# Tuning a nanobody against Holliday junction resolvase

The target is a Holliday junction resolvase, an enzyme that cuts four-way DNA junctions. The site spans helices, strands and loops, mixing hydrophobic patches with many acidic side chains.

Target sequence: MSNKKIGNDFESEFCEILSKNGFWVHNLAQNQTGQPADVIAVRDGGSFLIDCKVCSTGRFQLKRIEENQQLAMQHWLDMGNDEAWFALKVNDEILMIPYRRLLYAKERQSILNIDEIYERGVLLEDWVDNDY

Starting nanobody: QVQLQESGGGLVQPGGSLRLSCTASESDLYFSSWGWYRQISGKERELVARIKSLGRQADYSDSVKGRFTITRDNTKNTVYLQMNSLKRGDTAVYYCNAEFWRYVRKKEIWGQGTQVTVSS

Here is the predicted structure of the unmutated complex.
Amino acid sequence: MSNKKIGNDFESEFCEILSKNGFWVHNLAQNQTGQPADVIAVRDGGSFLIDCKVCSTGRFQLKRIEENQQLAMQHWLDMGNDEAWFALKVNDEILMIPYRRLLYAKERQSILNIDEIYERGVLLEDWVDNDY
Amino acid sequence: QVQLQESGGGLVQPGGSLRLSCTASESDLYFSSWGWYRQISGKERELVARIKSLGRQADYSDSVKGRFTITRDNTKNTVYLQMNSLKRGDTAVYYCNAEFWRYVRKKEIWGQGTQVTVSS
Repeated sequence: MSNKKIGNDFESEFCEILSKNGFWVHNLAQNQTGQPADVIAVRDGGSFLIDCKVCSTGRFQLKRIEENQQLAMQHWLDMGNDEAWFALKVNDEILMIPYRRLLYAKERQSILNIDEIYERGVLLEDWVDNDY
Repeated sequence: QVQLQESGGGLVQPGGSLRLSCTASESDLYFSSWGWYRQISGKERELVARIKSLGRQADYSDSVKGRFTITRDNTKNTVYLQMNSLKRGDTAVYYCNAEFWRYVRKKEIWGQGTQVTVSS
């Protein structure tokens, strides 16, 4: 199974979970190639720009945050949004990690190990229940 | 240890304005809730204003709505409380409070408090 198919399956799973939790959600990865982010979602007046990554090894190579994604997410923040997010699939769990936390780490190291991922992430089930 | 540093309190006349600031000691944190409580002498600590959502949703107590504005600057790791049209009843110690996630657990921290006194 190709990395693209694995990523597309996760993106679809992620969007289904958000939709079931009352988000208006649009999967950008399914509609166009070369998109700098995979998902846009809205709930309760909050807007969320989200990129999805599968972490099969339990380690996250920070170079996977590509330059076009950084530019897009920085522009998203410059337009007045509070944060942008990465959804990481690891150990059959989904962790939401703020873009700024990943960018901060990328400036200082090349990899997040499993403990560092869990330190920075919010479980999706908690993330959807939080009053953002 | 994450600490919150408050500033901006002081003495002001009724009808005056003050701006409180609260800066977190670590820049690599995401605060899911960040705001201000106050303790009026002889009373329990009460919510004043809290910003919770990425869409900048803010909760205000009824007693401060329209007079106080909370804002959040994630690039400066700071939350501000703009207090306008201050009344004697706003005299209190104001505490910064934040909630953040670490190791998939929600943590809560408090600042040391800053005195606001509204007096002629």

Nothing here was measured in a lab: the structures are predictions, and each outcome is judged from the computed interface. Numbering runs sequentially along each chain rather than following an antibody scheme. Every mutation is in the nanobody, and "the parent" means the best design so far.

## 1. Asp28→Phe

Asp28, in CDR1, makes a salt bridge and a backbone hydrogen bond with target Arg101 and rests against target Tyr104. Phenylalanine here is predicted to weaken binding, so Asp28 stays. The variant cannot be placed reliably, but losing the charge pair is a likely cause.

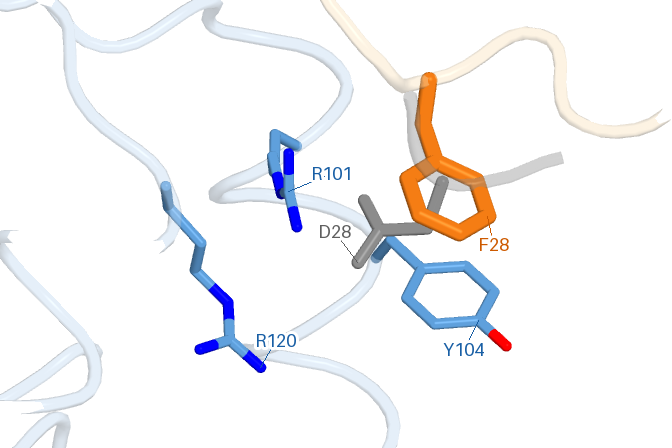
Asp28→Phe, with the old side chain gray, the new one orange, and target Arg101, Tyr104 and Arg120 blue. These views use one predicted model apiece and draw its polar contacts as dashes; the text goes by what most predictions agree on, which may be fewer bonds.

## 2. Asp28→Ile and Tyr30→Phe

Alongside the same aspartate, this variant changes CDR1's Tyr30, which lies against target Glu83, Trp85 and Pro98. The modelled interaction gets weaker, and neither mutation is kept. No dependable pose emerges. Isoleucine cannot form the salt bridge, but its effect cannot be separated from losing the tyrosine hydroxyl.

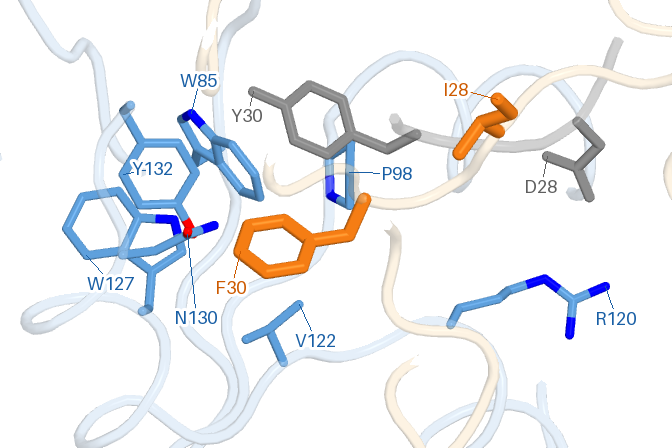
Asp28→Ile and Tyr30→Phe overlaid on the parent's pose, near target Trp85, Pro98 and Arg120.

## 3. Tyr103→Val

Tyr103, in CDR3, leans on target Glu119, and their backbones share a hydrogen bond. Valine is expected to hurt and is dropped. The resulting geometry is uncertain. Since valine can still make backbone hydrogen bonds, the missing ring may be what matters.

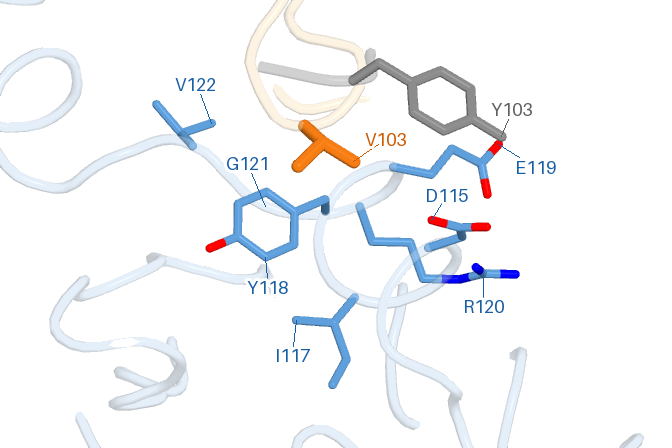
Tyr103→Val overlaid on the parent's pose, near target Tyr118, Glu119 and Arg120.

## 4. Ser53→Gly

Ser53, in CDR2, only grazes target Tyr132. Predicted binding is weaker with glycine, so serine remains. The variant has no trustworthy pose, and so light a contact does not explain the loss.

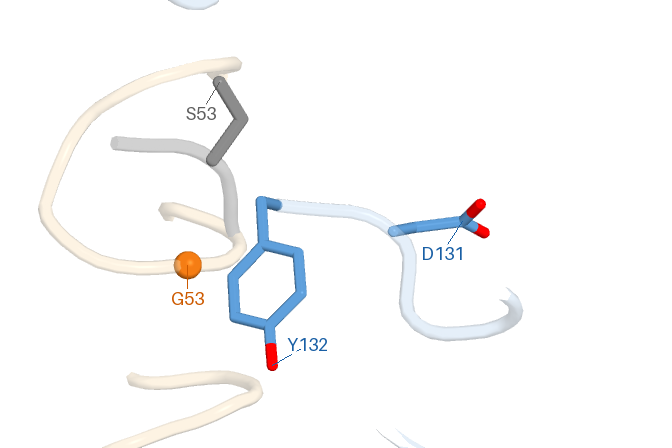
Ser53→Gly overlaid on the parent's pose, beside target Asp131 and Tyr132.

## 5. Asp28→Gly and Ser32→Val

In CDR1, Asp28 pairs with target Arg101, while Ser32 just brushes target Asn130. Together the mutations are predicted to destabilize the complex, and the parent stands. The new contacts are unclear. Losing the salt bridge again fits, though valine may contribute.

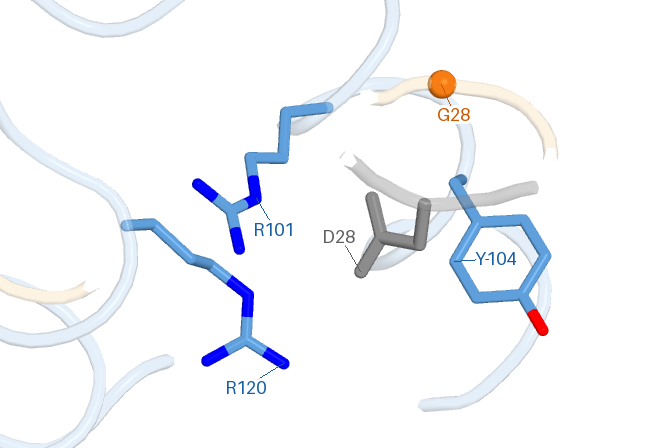
Asp28→Gly, with target Arg101, Tyr104 and Arg120.

## 6. Leu54→Asn and Tyr103→Val

Leu54, in CDR2, sits against target Phe48 and Trp85, and Tyr103 against target Glu119. The pair is predicted to weaken binding and is set aside. There is no reliable pose to inspect. Because Tyr103→Val is unfavorable alone, this says little about asparagine.

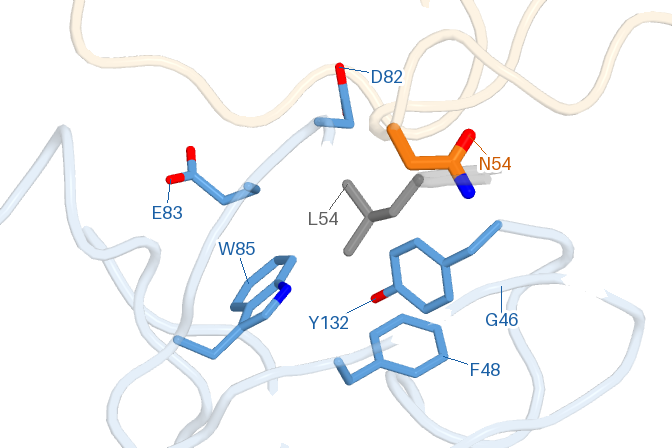
Leu54→Asn overlaid on the parent's pose, near target Phe48, Asp82 and Trp85.

## 7. Ser32→Asp

This puts a negative charge where Ser32 lightly meets target Asn130. The modelled interaction gets stronger, and the variant becomes the parent. Asp32 has no persistent target contact in this model, although nanobody Tyr30 gains packing against target Val122. The benefit may be indirect, perhaps through the shape of CDR1.

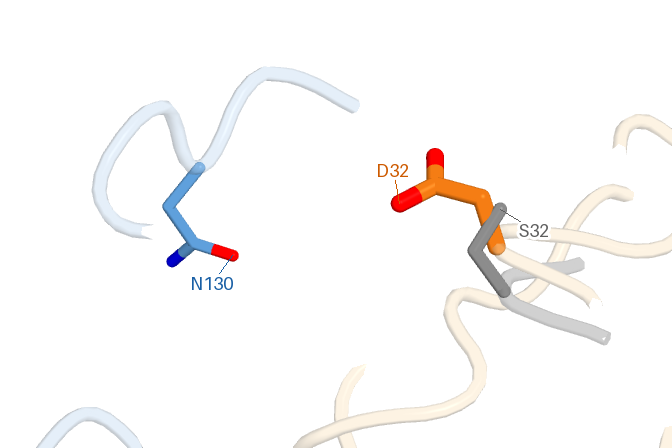
Ser32→Asp, with target Asn130.

## 8. Asp28→Asn and Tyr103→Phe

Asp28 loses the charge facing target Arg101, and Tyr103, against target Glu119, loses its hydroxyl. Predicted binding is much weaker, so both are discarded. No convincing pose is found, and neither mutation can be blamed alone. Preserving side-chain shape appears insufficient for at least one of them.

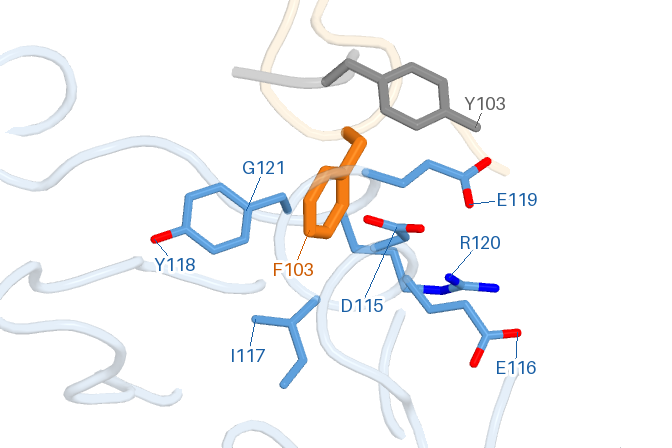
Tyr103→Phe overlaid on the parent's pose, near target Asp115, Tyr118 and Glu119.

## 9. Gly55→Ser

Gly55, in CDR2, makes faint contact with target Gly46 and Asp82. Serine is predicted to destabilize the complex greatly, and glycine stays. With the placement unresolved, the reason is a guess: the loop may lack room for a side chain, or need backbone angles that favor glycine.

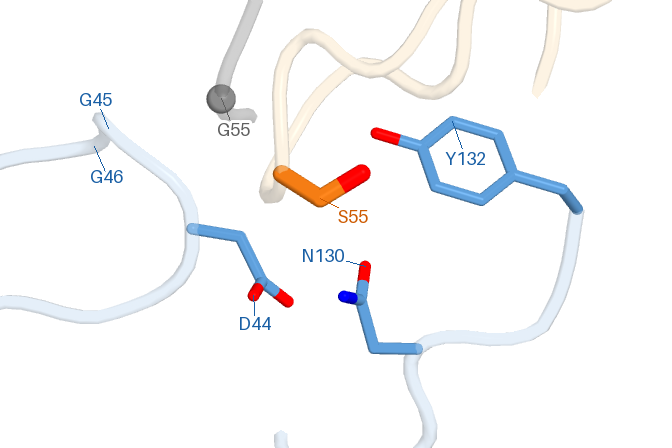
Gly55→Ser overlaid on the parent's pose, near target Asp44, Gly45 and Gly46.

## 10. Gly55→Lys and Trp101→Asp

The same glycine changes along with CDR3's Trp101, which covers target Val122 and Asp126. This combination is expected to hurt badly and is not kept. No pose is dependable. Lysine may disturb CDR2, while aspartate removes a broad ring and could repel target Asp126.

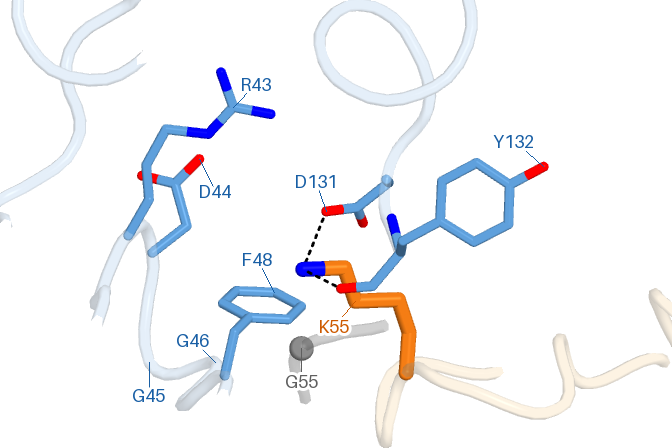
Gly55→Lys, with target Asp44, Gly46, Phe48 and Tyr132.

## 11. Gln57→Arg

Gln57, in CDR2, scarcely reaches target Tyr132. Arginine is predicted to strengthen binding and joins Asp32 in the parent. It forms a salt bridge with target Asp131, hydrogen-bonds to the backbone of target Asn130 and lies against target Tyr132. A long, positive side chain plausibly suits this acidic end of the target chain.

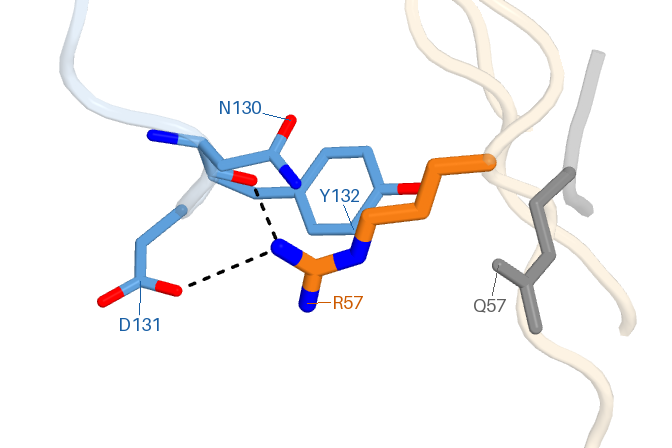
Gln57→Arg, with target Asn130, Asp131 and Tyr132.

## 12. Leu54→Gly and Ala58→Thr

In CDR2, Leu54 contacts target Phe48 and Trp85, whereas Ala58 has no lasting target contact. The pair is predicted to stabilize the complex, and both are carried forward.

Gly54 only skims target Asp82 and Tyr132, and Thr58 finds no steady partner. Elsewhere, nanobody Lys52 gains packing against target Asp131 and nanobody Arg102 against target Glu119, while nanobody Tyr30 leaves target Val122. Removing bulk may let the loops settle differently, though this variant cannot divide the credit.

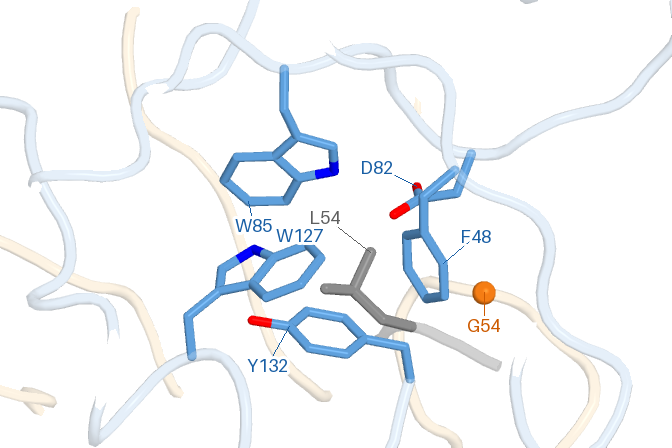
Leu54→Gly, with target Phe48, Asp82, Trp85 and Tyr132.

## 13. Gly54→Ala and Val104→Ser

Gly54 sits at the edge of target Asp82 and Tyr132, and CDR3's Val104 rests on target Leu123. Predicted binding is essentially unchanged, so the parent is retained.

Ala54 packs against both of glycine's neighbors. Ser104 keeps contact with target Leu123 and hydrogen-bonds to its backbone and to target Asp126. Among other shifts, nanobody Lys52 and Arg56 lose hydrogen bonds to target Asn130 and Gly45, respectively. Gains and losses may cancel.

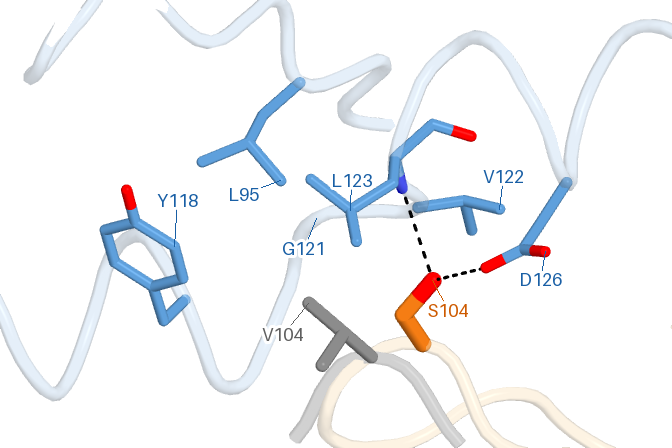
Val104→Ser, with target Val122, Leu123 and Asp126.

## 14. Asp32→Gly and Gly54→Leu

In the current parent, Asp32 hydrogen-bonds to target Asn130, and Gly54 brushes target Asp82 and Tyr132. The modelled interaction gets far weaker, and the variant is dropped.

Gly32 has no stable contact, and Leu54 merely grazes target Asp82, Glu83 and Arg100. Nanobody Lys52 loses its hydrogen bonds to target Asn130 and Asp131. A new salt bridge from nanobody Arg56 to target Asp82 apparently cannot replace that polar network.

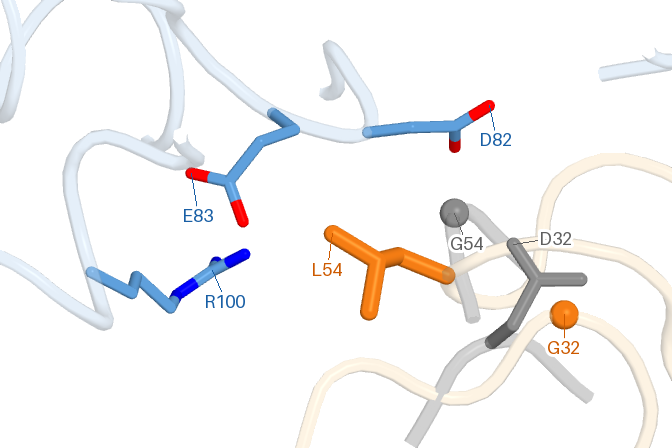
Asp32→Gly and Gly54→Leu, with the parent overlaid on the new pose, near target Asp82, Glu83 and Arg100.

## 15. Gly54→Leu

Here only the glycine near target Asp82 and Tyr132 changes. Leucine is predicted to weaken binding, so Gly54 stays.

Leu54 fits against target Asp82, Glu83, Trp85 and Tyr132, and nearby salt bridges appear. However, nanobody Arg56 loses its hold on target Gly45, and nanobody Lys52 its packing against target Asp131. Bulk here seems to displace useful neighbors. The loss is smaller than in variant 14, suggesting that Asp32 also matters.

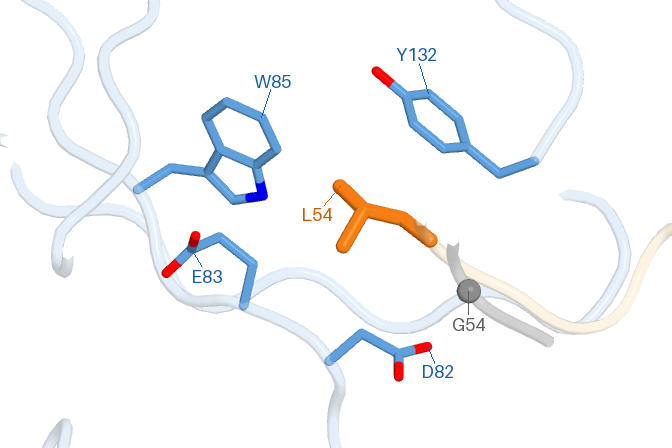
Gly54→Leu, with target Asp82, Glu83, Trp85 and Tyr132.

## What this target wants from a binder

The best design is variant 12, carrying Ser32→Asp, Leu54→Gly, Gln57→Arg and Ala58→Thr. Its interface is modelled confidently, and its predicted binding is far stronger than the starting design's.

Final nanobody: QVQLQESGGGLVQPGGSLRLSCTASESDLYFDSWGWYRQISGKERELVARIKSGGRRTDYSDSVKGRFTITRDNTKNTVYLQMNSLKRGDTAVYYCNAEFWRYVRKKEIWGQGTQVTVSS

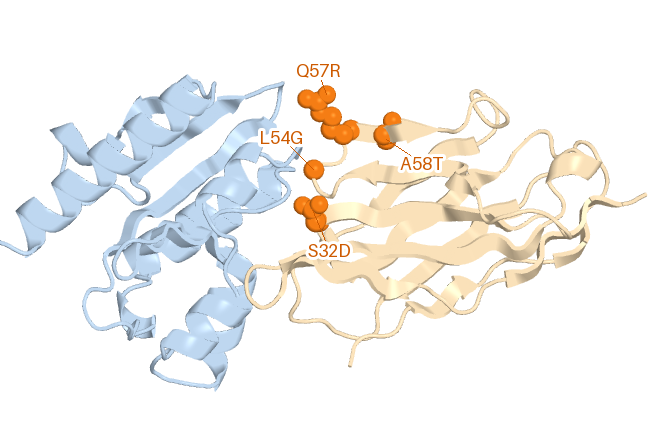
The final complex, with the target pale blue, the nanobody pale orange and side chains that differ from the start as orange spheres.

In CDR1, the predictions favor aspartate at 28, facing target Arg101, and at 32, beside target Asn130. In CDR3, they favor Tyr103 against target Glu119, which also pairs with nanobody Arg102. Nanobody Tyr30 and Trp101 supply aromatic packing, though neither is changed alone, and position 104 may tolerate serine.

In CDR2, they favor a small residue at 54, Ser53, Gly55 and arginine at 57. In the final model, Arg57 pairs with target Asp44 rather than Asp131, while nanobody Lys52 and Arg56 hold neighboring target loops. Thr58 has no demonstrated role.

The predictions argue against removing the charge at 28, putting leucine back at 54 or adding a side chain at 55. Extra contacts at one position do not guarantee a better modelled interface.